# Fitting an antibody to a TraR/DksA family regulator

The target is a TraR/DksA family transcriptional regulator from an unclassified member of the Parcubacteria group. Its site consists mainly of two helical stretches, where many glutamates and lysines lie among hydrophobic side chains. The binder is an antibody Fv, numbered sequentially along each chain.

Target: MITIEQKKELKSKLEQELIALEKELDSFTKEIQTTPGGHESYVENSEEISQEDQAQVSEEYGRRKALEAVLEKRLEEIQTAIAGINSKKYGLCSRCSTPIPIERLLINPAAATCIQCAK

Starting binder: VH: QVQLVQSGGEVKKPGASVKVSCKASGYDFDLYRISWVRQAPGQGLEWMGWIFMSSGFTNYEQKFQGRVTMTTDTSTGTAYMELRSLTSDDTAVYYCARQNVGNPDGYYNGGLDVWGQGTTVTVSS VL: DIQLTQSPDSLAVSLGERATINCKSSQSLLRIFTKKNLLAWYQQKPGQPPKLLIYWASNRASGVPDRFSGSGSGTDFTLTISSLQAEDVAVYYCQQAFRSTTTFGGGTKVDIK

Here is the predicted structure of the unmutated complex.
Amino acid sequence: MITIEQKKELKSKLEQELIALEKELDSFTKEIQTTPGGHESYVENSEEISQEDQAQVSEEYGRRKALEAVLEKRLEEIQTAIAGINSKKYGLCSRCSTPIPIERLLINPAAATCIQCAK
Amino acid sequence: QVQLVQSGGEVKKPGASVKVSCKASGYDFDLYRISWVRQAPGQGLEWMGWIFMSSGFTNYEQKFQGRVTMTTDTSTGTAYMELRSLTSDDTAVYYCARQNVGNPDGYYNGGLDVWGQGTTVTVSS
Amino acid sequence: DIQLTQSPDSLAVSLGERATINCKSSQSLLRIFTKKNLLAWYQQKPGQPPKLLIYWASNRASGVPDRFSGSGSGTDFTLTISSLQAEDVAVYYCQQAFRSTTTFGGGTKVDIK
Repeated sequence: MITIEQKKELKSKLEQELIALEKELDSFTKEIQTTPGGHESYVENSEEISQEDQAQVSEEYGRRKALEAVLEKRLEEIQTAIAGINSKKYGLCSRCSTPIPIERLLINPAAATCIQCAK
Repeated sequence: QVQLVQSGGEVKKPGASVKVSCKASGYDFDLYRISWVRQAPGQGLEWMGWIFMSSGFTNYEQKFQGRVTMTTDTSTGTAYMELRSLTSDDTAVYYCARQNVGNPDGYYNGGLDVWGQGTTVTVSS
Repeated sequence: DIQLTQSPDSLAVSLGERATINCKSSQSLLRIFTKKNLLAWYQQKPGQPPKLLIYWASNRASGVPDRFSGSGSGTDFTLTISSLQAEDVAVYYCQQAFRSTTTFGGGTKVDIK
């Protein structure tokens, strides 16, 4: 049972996190695309660097792409929660339909599952 | 019915500022954000930024950082966009548009489903 | 930033014939969980604001005629007008909403041949 005041607070938290995440993602994506030995640069000039240096560049690129994917998943979760904030289903577990505890929502307003279904 | 009604056209000198208003009606302002989009004569659409109506949180396109300020007055349902240090390159039609953040399924789509009529800003000596 | 490239810049099509407009994104617009492509299409007639035609790459907005269809996924998208009408003379824009920032394509002018 989410009060109108609680819903306003949760929406504000979602909007703040969205802005912060977008700035983080923009900076992060730019770093990947402009990093020496980035995907395009690495492929075009691979003959000019050692096999050890090529391996290190590949590993760093892969790690950064994995982190970017995690951030993009979070972005989708936040945008979905904002879009659904006025739905009757907001604050209900998507798996079992029970109310998500308010203390869980205050920590993570984009939570889509209760603690039990999150396992 | 959902409406966005913008303030009238303006003529400005280089170095001045302009503040365009966008009065929204017919929907719950707490549920949406307003994007500002401009179009120079004969050119395409250029997104400037958005503002959440109730919270006032903004996100500006990097090109406009430092020159643009977007605000709202929730008591009147009005969004404002102020652009400072105008040059002739700022001559354009300025639109406000409601950004669709949901649908019947409650999922984000990010479409600009309702547009204001546009405000022509002309910057000339 | 996510860049959108439209092609062609302009297109002349006979009445009743098919018009095809392409939009290419610098990165995928496909969401992992919802499987929705965060790509929209707009029509703009002279002296008017843009009008939303398509959202999620393929969903027609309310009141948009069936002759307008969107297709594609990931980075490559297409707007098709199956039988061009006189009132379809306009400039068409694609728009991404994958991030909270918004980017438009450069536009495609459609005229009658």

All structures and binding changes here are computed predictions, and none has been checked by experiment.

At the start, heavy-chain W50, F52 and F57 cover a patch around target E15, L18 and I19, while the light chain meets target E22, E68, E72 and E76. Each trial makes substitutions in the best design so far, called the incumbent.

## Trial 1: Light-chain 32

The substitution is I to V at light-chain position 32, in CDR-L1. Binding-wise, the variant is predicted to be unchanged. Isoleucine makes a backbone hydrogen bond to target E76, whereas the smaller valine has no lasting contact. That bond appears dispensable, and the starting design remains the incumbent.

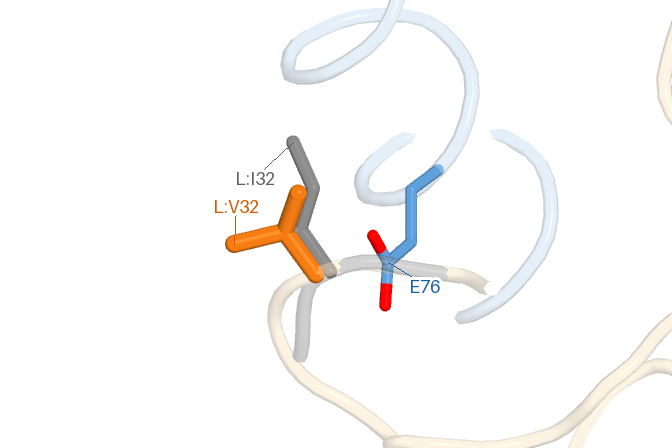
Light-chain I to V at position 32 beside target E76, with the old side chain gray, the new one orange and the target blue. These views use one predicted model apiece and draw its polar contacts as dashes; the text follows the consensus of the predictions, so the two can differ.

## Trial 2: Heavy-chain 57

F to L at heavy-chain position 57, in CDR-H2, gives a binder expected to be on par with the incumbent. Both side chains rest against target E15, Q16 and I19, suggesting that an aliphatic group covers this patch as well as a ring does. Phenylalanine stays.

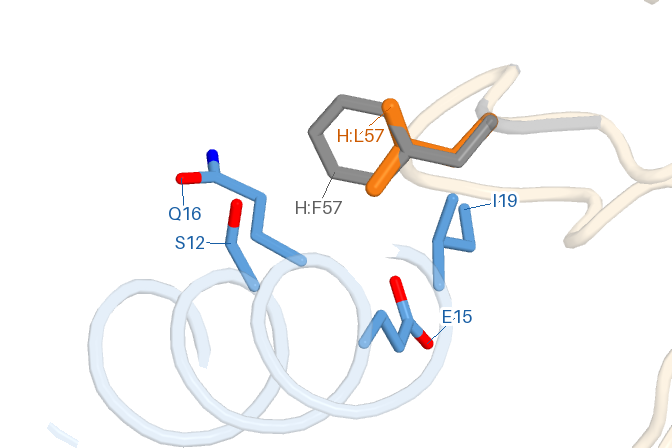
Heavy-chain F to L at position 57, with target S12, E15, Q16 and I19.

## Trial 3: Heavy-chain 52 and 58

Heavy-chain CDR-H2 takes F to L at position 52 and T to Y at position 58. Compared with the incumbent, this binder shows a predicted loss of affinity.

Leucine keeps the phenylalanine's contact with target E15 but trades target L18 for I19, which position 58 only grazes in either form. Other heavy-chain contacts appear, while light-chain F98 leaves target E72. Losing the aromatic ring may be the cost, but the substitutions are not tested separately. Neither is kept.

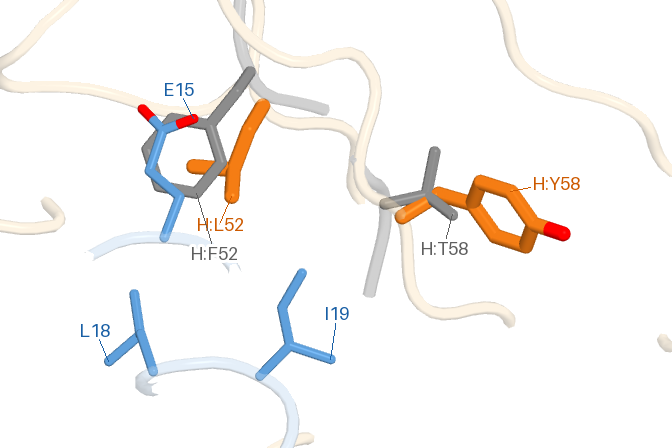
Heavy-chain F to L at position 52 and T to Y at position 58, with target E15, L18 and I19.

## Trial 4: Light-chain 31 and 99

The light chain takes R to G at position 31, in CDR-L1, and R to D at position 99, in CDR-L3. Predicted binding is severely impaired.

In the incumbent, light-chain R31 touches target E76 and hydrogen-bonds to Q79. Light-chain R99 lies against target L25, hydrogen-bonds to T29 and forms salt bridges with E68 and E72. The variant cannot be placed reliably, so its contacts are unknown. Aspartate would plausibly be repelled by those glutamates, and glycine has no side chain to offer. Both are discarded.

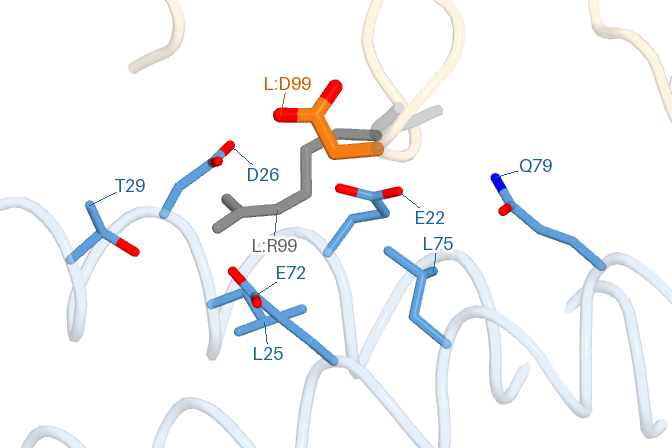
Light-chain R to D at position 99, laid onto the earlier design's pose, near target L25, T29 and E72.

## Trial 5: Heavy-chain 31 and 102

The heavy chain takes L to Q at position 31, in CDR-H1, and G to I at position 102, in CDR-H3. The result is modelled as about equal to the incumbent.

The old residues make little or no contact. Both new ones reach target A83, and glutamine hydrogen-bonds to its backbone. However, the pose shifts and light-chain R31 releases target E76 and Q79, so gains and losses may cancel. The incumbent stands.

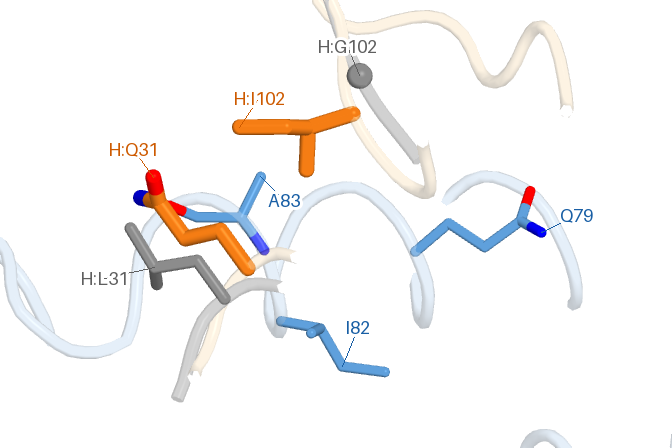
Heavy-chain L to Q at position 31 and G to I at position 102, with target Q79, I82 and A83 and the old binder laid onto the new pose.

## Trial 6: Heavy-chain 108 and light-chain 31

This trial pairs Y to I at heavy-chain position 108, in CDR-H3, with R to F at light-chain position 31. Against the incumbent, computed affinity is essentially unchanged.

Isoleucine preserves the tyrosine's packing against target Q79. In a shifted pose, phenylalanine meets target E72 and L75, where arginine met E76 and Q79. A positive charge at light-chain 31 therefore seems optional. Neither substitution is adopted.

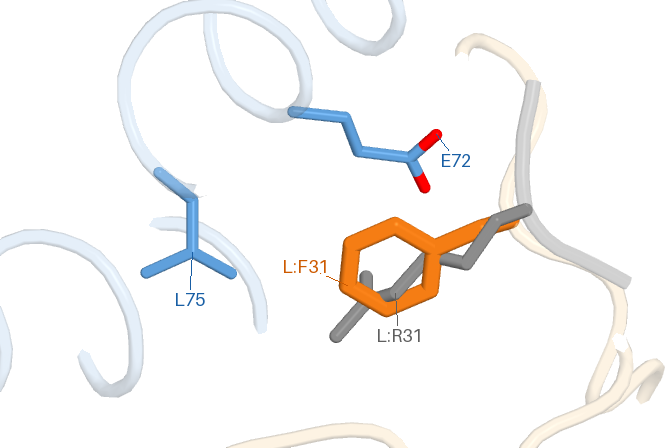
Light-chain R to F at position 31, with target E72 and L75 and the old binder laid onto the new pose.

## Trial 7: Heavy-chain 54 and light-chain 32

S to R at heavy-chain position 54, in CDR-H2, accompanies I to L at light-chain position 32. Binding is predicted to stay about the same.

Neither serine nor arginine holds a target contact. Leucine lies against target A69 and E72, and the backbone hydrogen bond moves from target E76 to E72, which light-chain F98 no longer covers. This looks like an even exchange, and the incumbent remains.

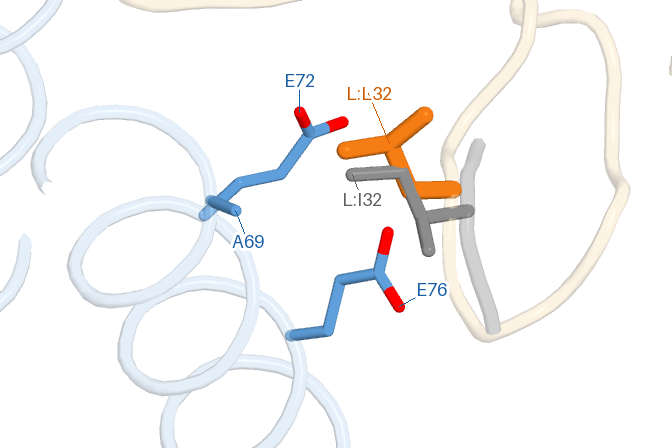
Light-chain I to L at position 32, with target A69, E72 and E76 and the old binder laid onto the new pose.

## Trial 8: Heavy-chain 33 and light-chain 98

R to L at heavy-chain position 33, in CDR-H1, comes with F to K at light-chain position 98, in CDR-L3. This is expected to be a far poorer binder than the incumbent.

Beforehand, the arginine merely brushes target L18 and the phenylalanine rests on target E72. No trustworthy pose emerges for the variant, and these modest contacts do not explain so large a loss. The pair is dropped.

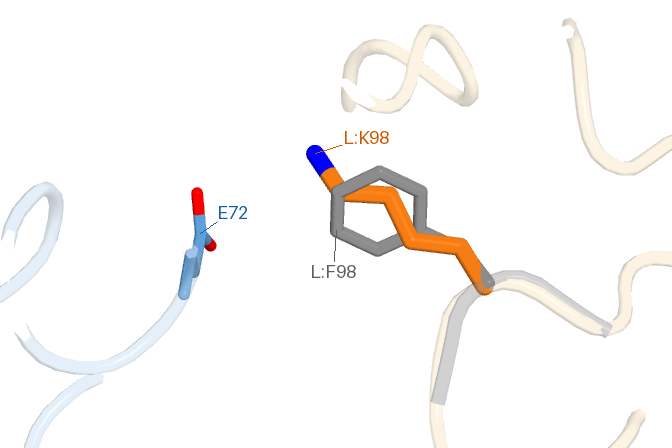
Light-chain F to K at position 98, laid onto the earlier design's pose, beside target E72.

## Trial 9: Heavy-chain 31

In comparison to the incumbent, the binder carrying L to I at heavy-chain position 31 shows a predicted gain in affinity.

Isoleucine settles against target A83, where leucine had no stable contact. The pose shifts: heavy-chain S54 hydrogen-bonds to target K11, heavy-chain V101 reaches target I82, and some light-chain contacts with target E72 and E76 are lost or rearranged. Reaching A83 cannot be the whole explanation, since glutamine does so in trial 5. Isoleucine branches closer to the backbone and may seat the loop more favorably. This variant becomes the incumbent.

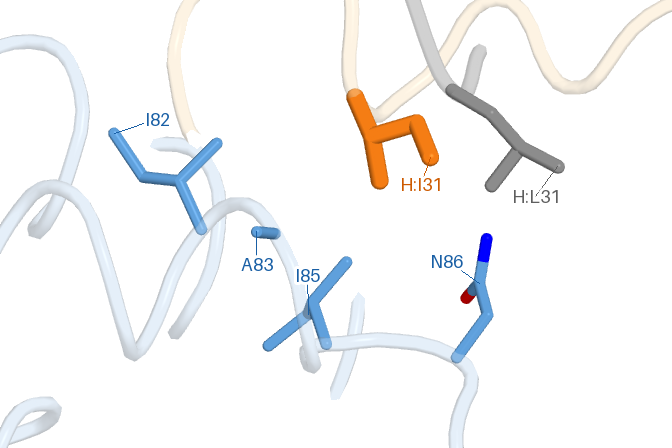
Heavy-chain L to I at position 31, with target I82, A83, I85 and N86.

## Trial 10: Heavy-chain 59 and 106

The heavy chain takes N to W at position 59, in CDR-H2, and G to N at position 106, in CDR-H3. Modelled binding is impaired.

Tryptophan spreads over target I19, E22 and K23, where asparagine only skimmed K23. Position 106 loses its faint touch on target T80, and light-chain R31 and I32 lose contacts with target E72. The added bulk may displace the light chain, or the loop may need glycine's flexibility. Neither substitution is retained.

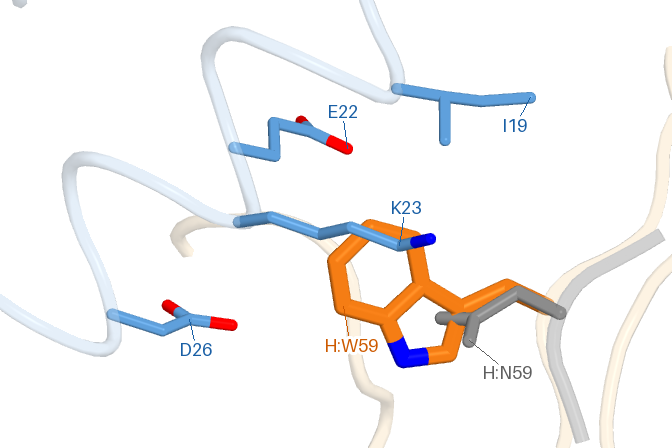
Heavy-chain N to W at position 59, with target I19, E22, K23 and D26.

## Trial 11: Heavy-chain 28

D to N at heavy-chain position 28, in CDR-H1, is predicted to give a poorer binder than the incumbent.

Aspartate hydrogen-bonds to target N86, which asparagine hardly reaches. Heavy-chain V101 also leaves target I82, and light-chain R31 loses its packing on target E72 and its salt bridge with E76. The charged carboxylate may be the better hydrogen-bond acceptor here, steadying the wider pose. Aspartate stays.

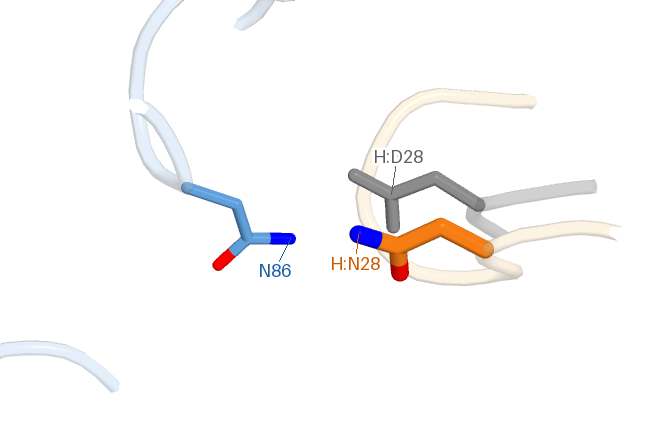
Heavy-chain D to N at position 28, beside target N86.

## Trial 12: Light-chain 33 and 99

The light chain takes F to Y at position 33, in CDR-L1, and R to Y at position 99. Relative to the incumbent, computed affinity rises.

Light-chain F33 touched target A69 and K73, whereas its replacement covers E72, K73 and E76 and makes a backbone hydrogen bond to E72. Light-chain Y99 gives up arginine's hydrogen bonds to target L25 and T29 and replaces the salt bridges to E68 and E72 with hydrogen bonds. It also packs against target E22, L25, D26, E72 and L75, spanning both helical stretches. Elsewhere, heavy-chain R33 gains a salt bridge with target E22, while light-chain R31 loses several contacts.

A ring with a polar tip seems to suit this mixed surface, although the credit cannot be divided. Both substitutions are carried forward.

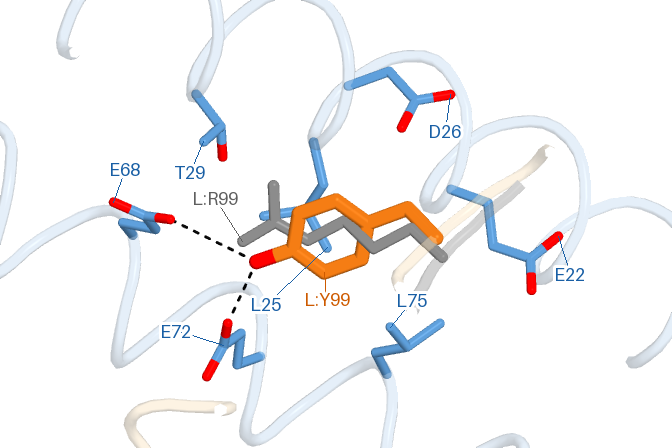
Light-chain R to Y at position 99, with target E22, L25, D26, T29, E68, E72 and L75.

## Trial 13: Light-chain 98

With F to Y at light-chain position 98, predicted binding is unchanged. Phenylalanine now only grazes target E72, and tyrosine is similarly marginal against E68 and E72. The added hydroxyl apparently finds no firm partner, and phenylalanine stays.

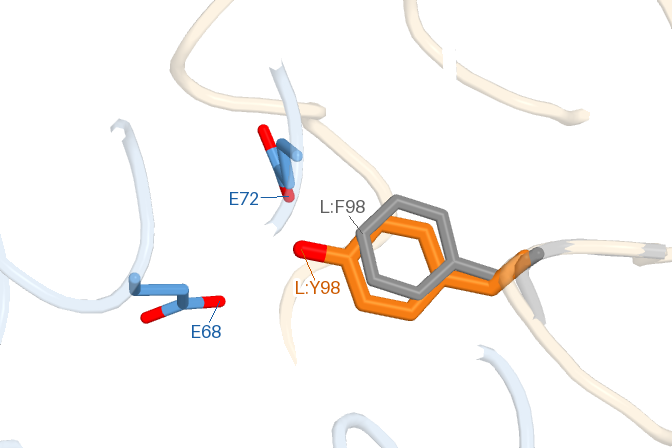
Light-chain F to Y at position 98, with target E68 and E72.

## Trial 14: Heavy-chain 53 and 104

The heavy chain takes M to P at position 53, in CDR-H2, and P to L at position 104, in CDR-H3. This is expected to be a better binder than the incumbent.

Position 53 has no persistent contact either way. Leucine extends the old proline's contact with target A83 to include G84. Heavy-chain V101 and Y108 gain backbone hydrogen bonds to target Q79 and E76 respectively, while heavy-chain F57 leaves target S12. Removing one proline may let CDR-H3 settle, and adding the other may stiffen CDR-H2. Both substitutions join the incumbent.

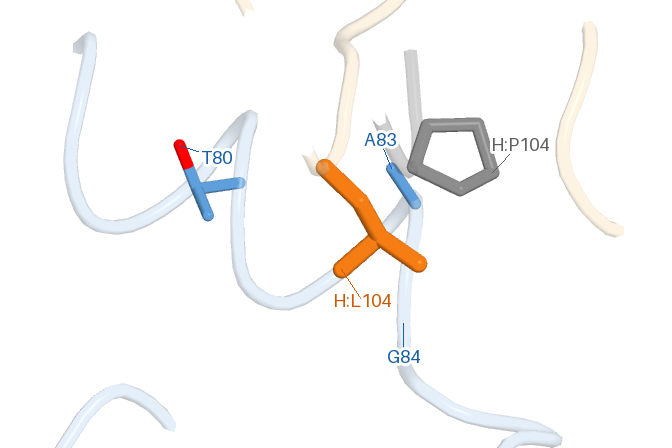
Heavy-chain P to L at position 104, with target T80, A83 and G84.

## Trial 15: Heavy-chain 55

Compared with the incumbent, the binder carrying S to N at heavy-chain position 55, in CDR-H2, shows a large predicted loss of affinity.

Serine hydrogen-bonds to target E15 through both backbone and side chain, but asparagine keeps only the side-chain bond. The backbone bonds from heavy-chain V101 and Y108 also disappear. New links from heavy-chain S54 to target E15 and light-chain R31 to target E76 apparently cannot compensate. The longer side chain may disturb a close fit, and serine stays.

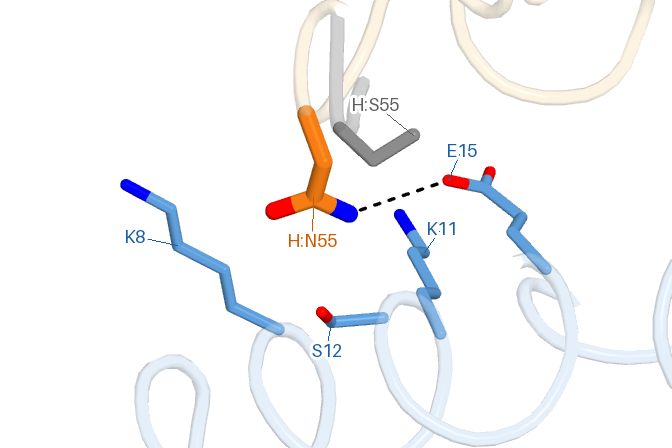
Heavy-chain S to N at position 55, with target K8, K11, S12 and E15.

## What this target wants

The best design comes from trial 14 and is predicted to bind far better than the start. It carries heavy-chain I31, P53 and L104 with light-chain Y33 and Y99.

Final binder: VH: QVQLVQSGGEVKKPGASVKVSCKASGYDFDIYRISWVRQAPGQGLEWMGWIFPSSGFTNYEQKFQGRVTMTTDTSTGTAYMELRSLTSDDTAVYYCARQNVGNLDGYYNGGLDVWGQGTTVTVSS VL: DIQLTQSPDSLAVSLGERATINCKSSQSLLRIYTKKNLLAWYQQKPGQPPKLLIYWASNRASGVPDRFSGSGSGTDFTLTISSLQAEDVAVYYCQQAFYSTTTFGGGTKVDIK

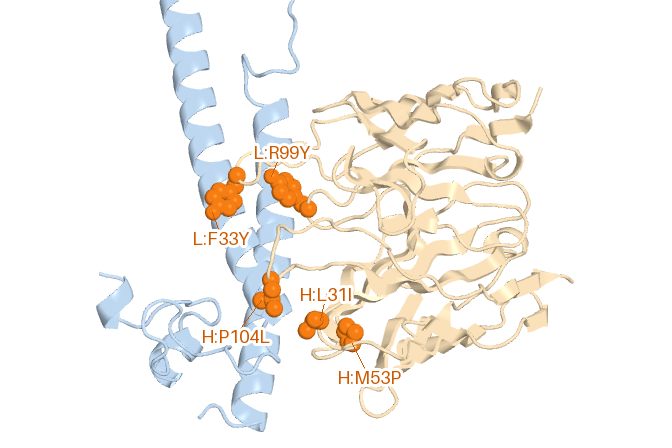
The final complex, with the target pale blue, the binder pale orange and side chains that differ from the start as orange spheres.

On the heavy chain, the predictions favor hydrophobic cover from W50, F52 and F57 around target L18 and I19, with leucine tolerated at 57. They favor a small S55 at target E15, a carboxylate at position 28 for target N86, and aliphatic I31 and L104 around target A83, the latter tested only with P53. Heavy-chain R33 pairs with target E22, and the CDR-H3 backbone bonds to target E76 and Q79.

On the light chain, they favor tyrosines at 33 and 99 together, combining packing with hydrogen bonds around target E72. Positions 31 and 32 accept some hydrophobic alternatives.

The predictions argue against asparagine at heavy-chain 28 or 55. Paired trials also cast suspicion on aspartate at light-chain 99, glycine at light-chain 31, lysine at light-chain 98, leucine at heavy-chain 33 or 52, and added bulk at heavy-chain 58, 59 or 106. A new contact is best judged alongside what the rest of the interface gives up for it.